# A helical minibinder against an ATPase

The target is an ATPase, or possibly one domain of it. The site combines a largely hydrophobic helical stretch, which ends in several arginines, with neighbouring strands and loops.

Target sequence: MTVDVQTEIVIDRPRAQVAGYAIDPSNAPEWYVNIESVEWETPAPLGVGSKLAFVARFLGRRLAYTYEIVELVPDERLVMRTAQGPFPMETTYTFAARGNSSTHMTLRNRGEPRGFSAIGAPLMAAAMRRANRQDLAALKARLEALPSKE

The binder has 94 residues and meets the site with three helices.

Starting sequence: DEEDEEDEEEDEDEDPEDVEDAAREYTAAAKRILRAQGIDFDEGRVRRVARRFAKKQLRIMLAVGLSHLVYNMEEYGRDLLAELERILLRVFGQ

Folding the sequences together gives this model.
């Protein structure tokens, strides 16, 4: 069964400001509820081929998944993939301008769990959708508390 | 047959698309389990049990947080299957 979850939000800030903040992996712990830190496995600056470990903690355990940037279109699109973790995952951000002062952002997570991992996939998709809505709401709130950079 | 008003009073509006998909998958799994055990079943009753299971497990997963999903989905899937089997044997078995 495929896990394919897309969520979206309108953020009342210019596209460059929204994309610049969201794409910067240093900011991920500020808006992702479940991420404690991001560790660079390749040197800055961010580009295709960059590798980043997204780190969470659960019951004292360090849980880390390495994502590789496979597509980066400045201010428009980021695609990153991992084969580490419960199953291969692809995460995509898109940003589209809505006039000069608003942005339509999407966040998509896709993966294809197999074997016993597929048994929980429907529940994982539902839980991811809820968590991604919360993450995007946090991102919106943070960005809209800042001065506009239009 | 004993009337079960509990099934009619379940919250059917909580994110019905996500619950419906999970309920469908677990209905199919439940039927396979019962057939393998040689247990006769009413398909409507199996569907209601599977829907209740899906709702409960989603609430547990949300309470535990997505960290469990990052930890080990294979073990989680085995635990889900074992719990479903336990419920089915209690409800439809002896």
């Amino acid at each position: 069964m495929t896990v394919d979850v897309q969520t979206e939000i309108v953020i009342d800030r210019p596209r460059a400001q929204v994309a610049g903040y969201a794409i910067d992996p240093s900011n991920a712990p500020e808006w992702y509820v479940n991420i404690e830190s991001v560790e660079w496995e390749t040197p800055a600056p961010l580009g295709v081929g960059s590798k980043l470990a997204f780190v969470a903690r659960f019951l004292g355990r360090r849980l880390a998944y390495t994502y590789e940037i496979v597509e980066l279109v400045p201010d428009e699109r980021l695609v990153m993939r991992t084969a580490q973790g419960p199953f291969p995952m692809e995460t995509t951000y898109t940003f589209a301008a809505r006039g000069n002062s608003s942005t339509h952002m999407t966040l998509r997570n896709r993966g294809e769990p197999r074997g016993f991992s597929a048994i929980g996939a429907p529940l994982m998709a539902a839980a991811m959708r809820r968590a991604n809505r919360q993450d995007l709401a946090a991102l919106k709130a943070r960005l809209e508390a800042l001065p506009s950079k239009e | 047959d004993e009337e079960d008003e509990e099934d009619e009073e379940e919250d059917e509006d909580e994110d019905p698309e996500d619950v419906e998909d999970a309920a469908r998958e677990y209905t199919a799994a439940a039927k396979r389990i019962l057939r393998a055990q040689g247990i006769d079943f009413d398909e409507g009753r199996v569907r209601r049990v599977a829907r209740r299971f899906a709702k409960k497990q989603l609430r547990i997963m949300l309470a535990v947080g997505l960290s469990h999903l990052v930890y080990n989905m294979e073990e989680y899937g085995r635990d889900l299957l074992a719990e479903l089997e336990r419920i089915l044997l209690r409800v439809f078995g002896q």

All structures and effects on binding described here are computed predictions, and none has been measured at the bench. Each design is made from, and compared with, the best so far, called the working design.

## Binder helices 2 and 3

The first design, p.Met61Glu/p.Met73Lys, is a far poorer predicted binder than the start. Binder Met61 originally lies against target Leu123, Met124 and Ala127, and binder Met73 against target Phe87, Ser117, Gly120 and Met124. The variant cannot be placed reliably. Burying charge on this greasy surface is probably costly, though neither mutation can be blamed alone.

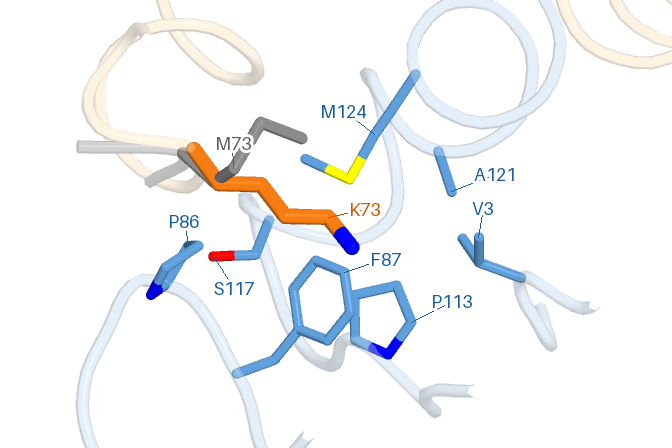
Close-up of p.Met73Lys on the earlier pose near target Phe87, Ser117 and Met124, with the old side chain gray, the new one orange and target residues blue. Here and below, any dashes link polar atoms that lie close in one sampled model; only those that persist from model to model count as bonds in the text.

Next, p.Ala54Leu/p.Ser67Tyr ranks worse. Binder position 54 only grazes target Leu123 with either side chain. Binder Ser67 brushes target Leu63, whereas the tyrosine rests on the target's Tyr65 and Tyr67. Elsewhere some contacts form, but binder Met73 and Glu74 let go of target Ser117, which may outweigh the gains.

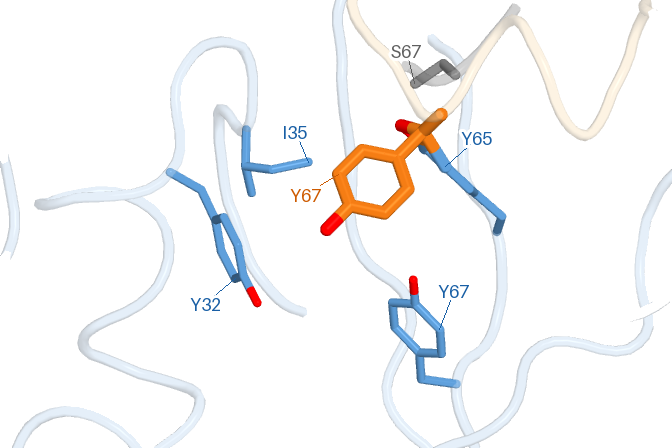
The p.Ser67Tyr mutation in the new pose, beside target Tyr32, Ile35, Tyr65 and Tyr67.

With p.Met73Tyr, predicted affinity is lower. The methionine's fit between target Phe87 and Met124 gives way to an uncertain pose, suggesting that this hollow suits a flexible chain better than a rigid ring with a polar tip.

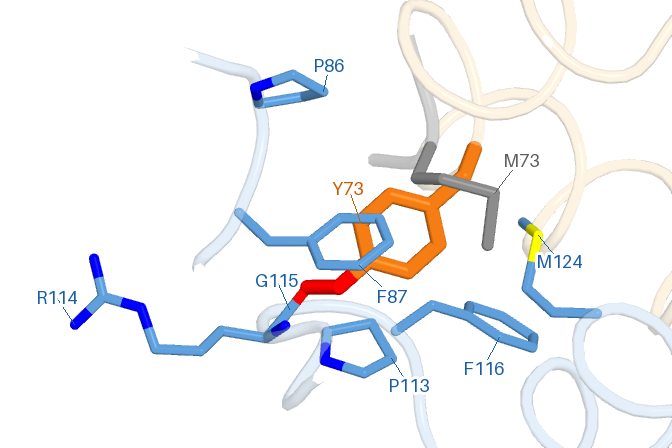
The p.Met73Tyr mutation among target Pro86, Phe87, Pro113 and Met124.

The design p.Ala54Gly ranks far worse. Binder Ala54 hardly reaches target Leu123, so contacts do not explain why the variant lacks a dependable pose. Glycine may destabilize helix 2.

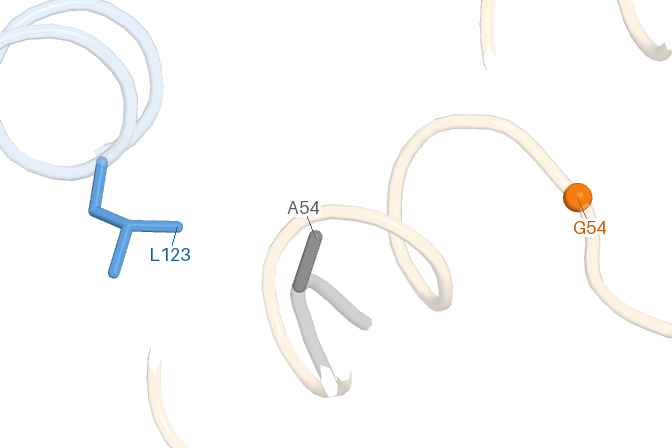
The p.Ala54Gly mutation on the earlier pose, near target Leu123.

## Along helix 3, from the target's strands to its Phe116

The pair p.Ser67Leu/p.Tyr71Gln gives a better predicted binder and becomes the working design. Where binder Ser67 only skimmed target Leu63, leucine covers target Ala56, Leu63, Ala64 and Tyr65. Binder Tyr71 leaned on target Leu63; the glutamine hydrogen-bonds to the backbone of target Ala64 and lies against Tyr65. The added hydrophobic cover, the hydrogen bond or both could be responsible.

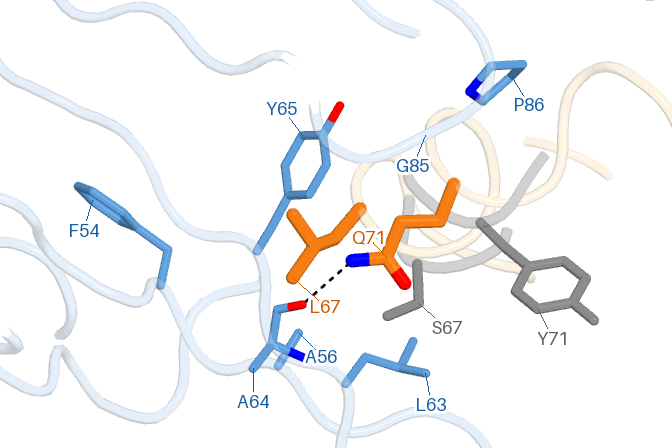
The p.Ser67Leu/p.Tyr71Gln mutations in the new pose, with target Ala56, Leu63, Ala64 and Tyr65.

Predicted affinity is much lower for p.Glu74Val/p.Arg78Trp. Beforehand, binder Glu74 has a backbone hydrogen bond with target Ser117, and binder Arg78 rests on target Phe116. Afterwards, no convincing complex emerges. Valine's poor fit to helices or tryptophan's bulk might disturb this corner.

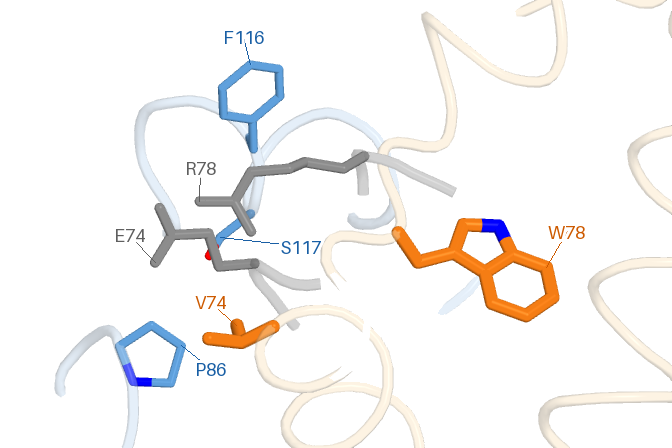
The p.Glu74Val/p.Arg78Trp mutations on the earlier pose, near target Pro86, Phe116 and Ser117.

## Around target Leu123 and Met124

The single mutation p.Met61Ala ranks better and is carried forward. Binder Met61 touched target Leu123 and Met124, while alanine keeps only Leu123. Among other shifts, binder Asp13 gains a salt bridge to target Arg130 and binder Asp18 loses one to target Arg133. A smaller side chain plausibly lets the helices settle together more comfortably.

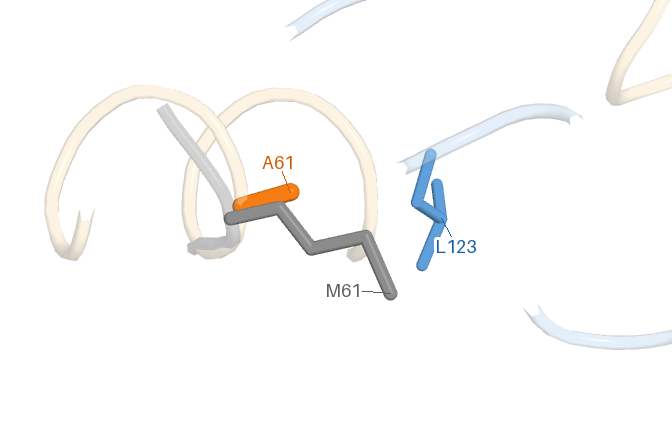
The p.Met61Ala mutation in the new pose, beside target Leu123.

Introducing p.Leu69Lys makes a poorer predicted binder. Binder Leu69 sits just within reach of target Leu123, Met124 and Ala127, whereas lysine lies against target Phe58. Binder Ala61 also loses its contact with target Leu123. The charge may be unwelcome beside the hydrophobic helix, rearranging the packing around it.

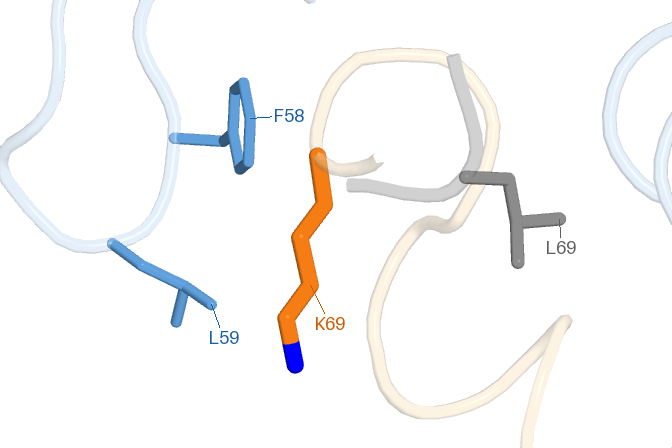
The p.Leu69Lys mutation in the new pose, with target Phe58 and Leu59.

With p.Val70Leu/p.Tyr76Leu, predicted affinity is higher, and both mutations join the working design. Binder Val70 met target Pro86, and the longer leucine spans both Pro86 and Met124. Binder position 76 scarcely meets target Leu123 before or after. The extra reach at 70 is the more visible explanation, but an effect of 76 on the binder's fold remains possible.

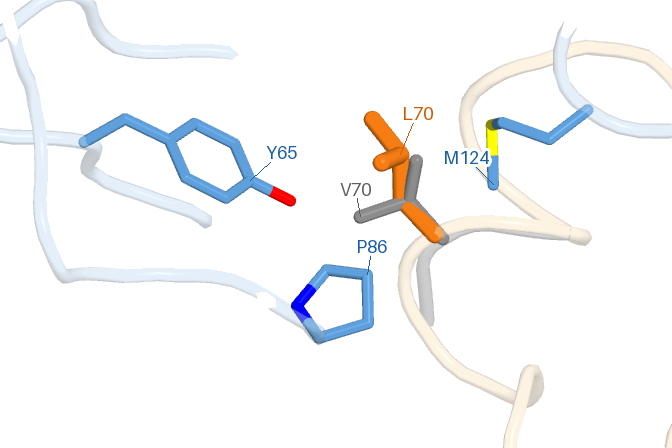
The p.Val70Leu mutation with target Tyr65, Pro86 and Met124.

The design p.Leu62Gln/p.Leu69Gly ranks far worse. Binder Leu62 covered target Ala126, Ala127 and Arg130, and glutamine retains only Arg130. Binder Leu69, by now seated on target Met124, becomes a glycine with no lasting target contact. Both mutations remove hydrophobic surface, and glycine may also loosen helix 3.

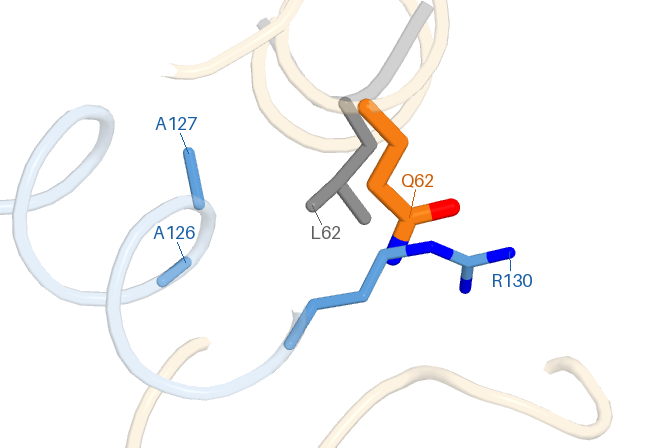
The p.Leu62Gln mutation beside target Ala126, Ala127 and Arg130.

## The flanks: the target's strands and the outer side of its helix

A much poorer predicted binder results from p.Leu67Ser/p.His68Val. In the working design, binder Leu67 nestles against target Asn34, Ala56 and Phe58, while serine merely brushes target Leu63. Binder position 68 contacts target Phe58 as either histidine or valine. The lost leucine packing is the likelier cause, although it is not tested separately.

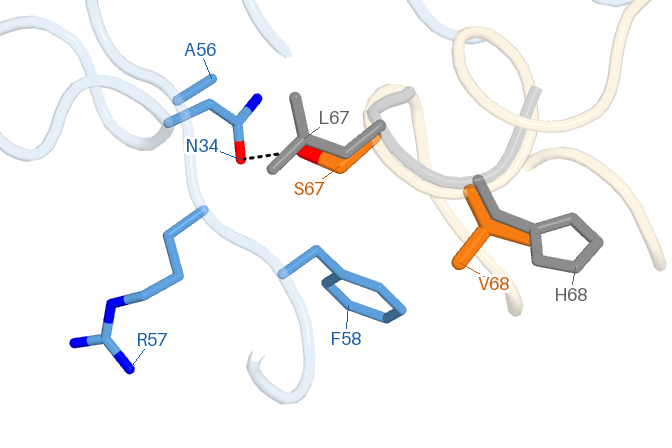
The p.Leu67Ser/p.His68Val mutations with target Asn34, Ala56, Arg57 and Phe58.

For p.Asp18Tyr/p.Gln57Leu, predicted affinity is far lower. Binder Asp18 touches target Ala126 and forms a salt bridge with Arg129, while binder Gln57 lies on target Leu123. Tyrosine cannot make that charge pair, which may matter, but the variant's pose is too uncertain to show what either new residue does.

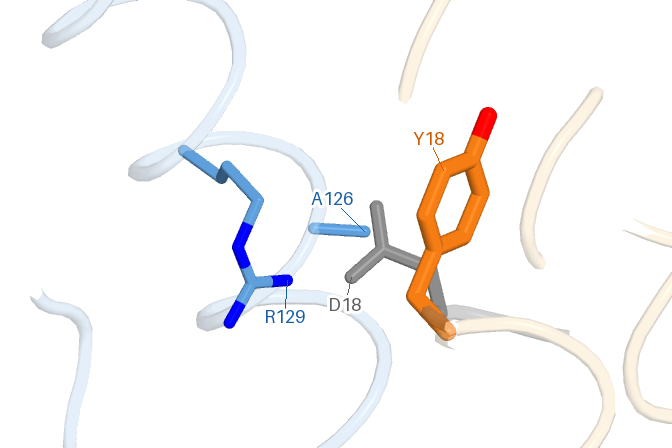
The p.Asp18Tyr mutation on the earlier pose, near target Ala126 and Arg129.

The design p.Tyr26Phe ranks far worse. Binder Tyr26 rests on target Pro122 and hydrogen-bonds to the backbone of target Ile119. Phenylalanine lacks only the hydroxyl, yet the binder no longer finds a trustworthy pose. That hydrogen bond probably helps fix helix 1 in place.

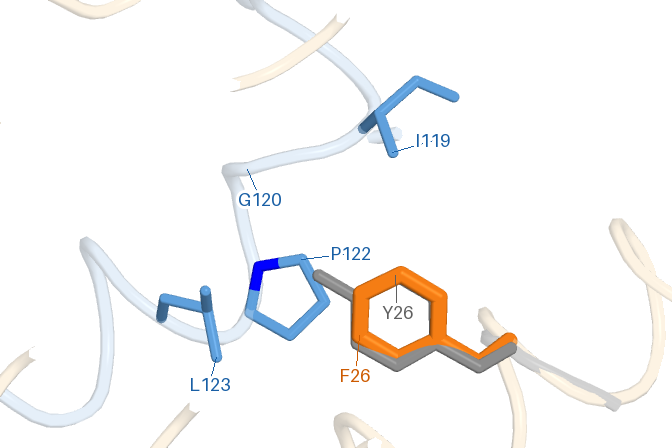
The p.Tyr26Phe mutation on the earlier pose, with target Ile119, Gly120, Pro122 and Leu123.

With p.Leu62Phe, predicted affinity is essentially unchanged, and the working design keeps leucine. The ring covers the same target residues, Ala126, Ala127 and Arg130. Binder Glu17 gains a salt bridge to target Arg129, while binder Asp13 loses a backbone hydrogen bond with target Arg130. This patch seems to accept extra bulk without rewarding it.

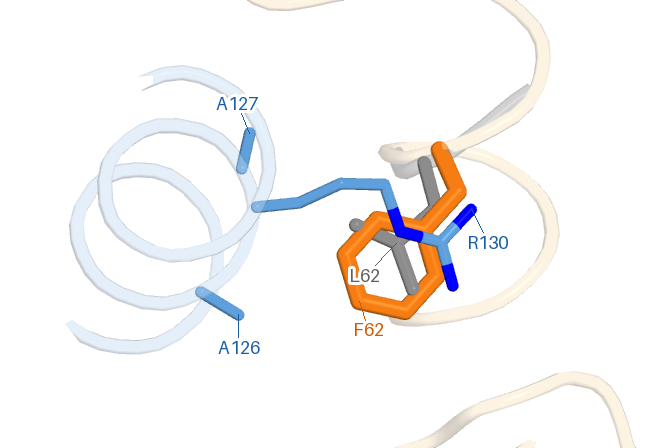
The p.Leu62Phe mutation beside target Ala126, Ala127 and Arg130.

The mutation p.Leu67Phe yields a poorer predicted binder. Phenylalanine keeps the leucine's contacts with target Asn34, Ala56 and Phe58 and adds Leu63, so local contacts do not explain the drop. Binder Asp13 loses its hydrogen bond, but that also happens in the previous design at no net cost. The ring may simply be a less suitable shape.

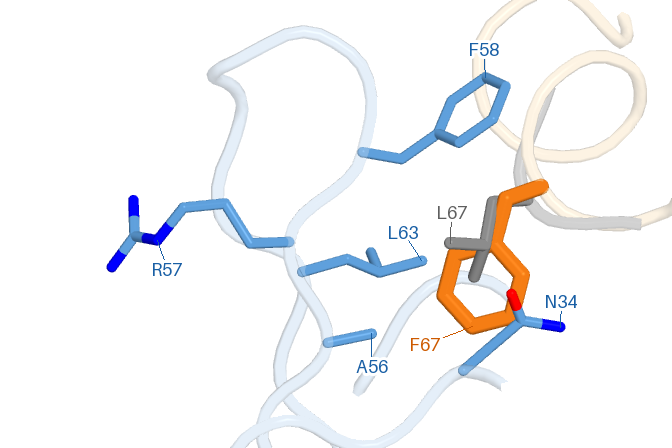
The p.Leu67Phe mutation with target Asn34, Ala56, Phe58 and Leu63.

## The whole interface

The best design overall carries p.Met61Ala/p.Ser67Leu/p.Val70Leu/p.Tyr71Gln/p.Tyr76Leu. It ranks far better than the start, and its interface is predicted with confidence.

Final sequence: DEEDEEDEEEDEDEDPEDVEDAAREYTAAAKRILRAQGIDFDEGRVRRVARRFAKKQLRIALAVGLLHLLQNMEELGRDLLAELERILLRVFGQ

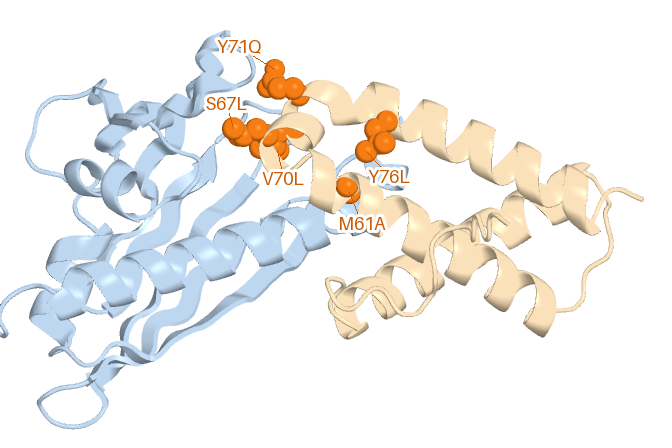
The final complex, with the target pale blue, the binder pale orange and side chains that differ from the start as orange spheres.

The predictions favor a binder with an aliphatic centre. Binder Met73 fills the hollow by target Phe87 and Met124, binder Leu69 and Leu70 adjoin that same Met124, and binder Leu67 covers the strands. Binder position 62 takes leucine or phenylalanine, while 61, facing target Leu123, does better as alanine than methionine.

Around this centre, the favored design has specific polar links: binder Tyr26 to the backbone of target Ile119, binder Gln71 to target Tyr65, and binder aspartates to the target's arginines. Of these, only the Tyr26 hydroxyl is tested alone.

The predictions argue against removing that hydroxyl, placing charges in the hydrophobic centre, putting glycine in the helices, or using aromatic rings at binder positions 67 and 73. They also disfavor the paired hydrophobic replacements of binder Asp18 and Gln57, and of Glu74 and Arg78.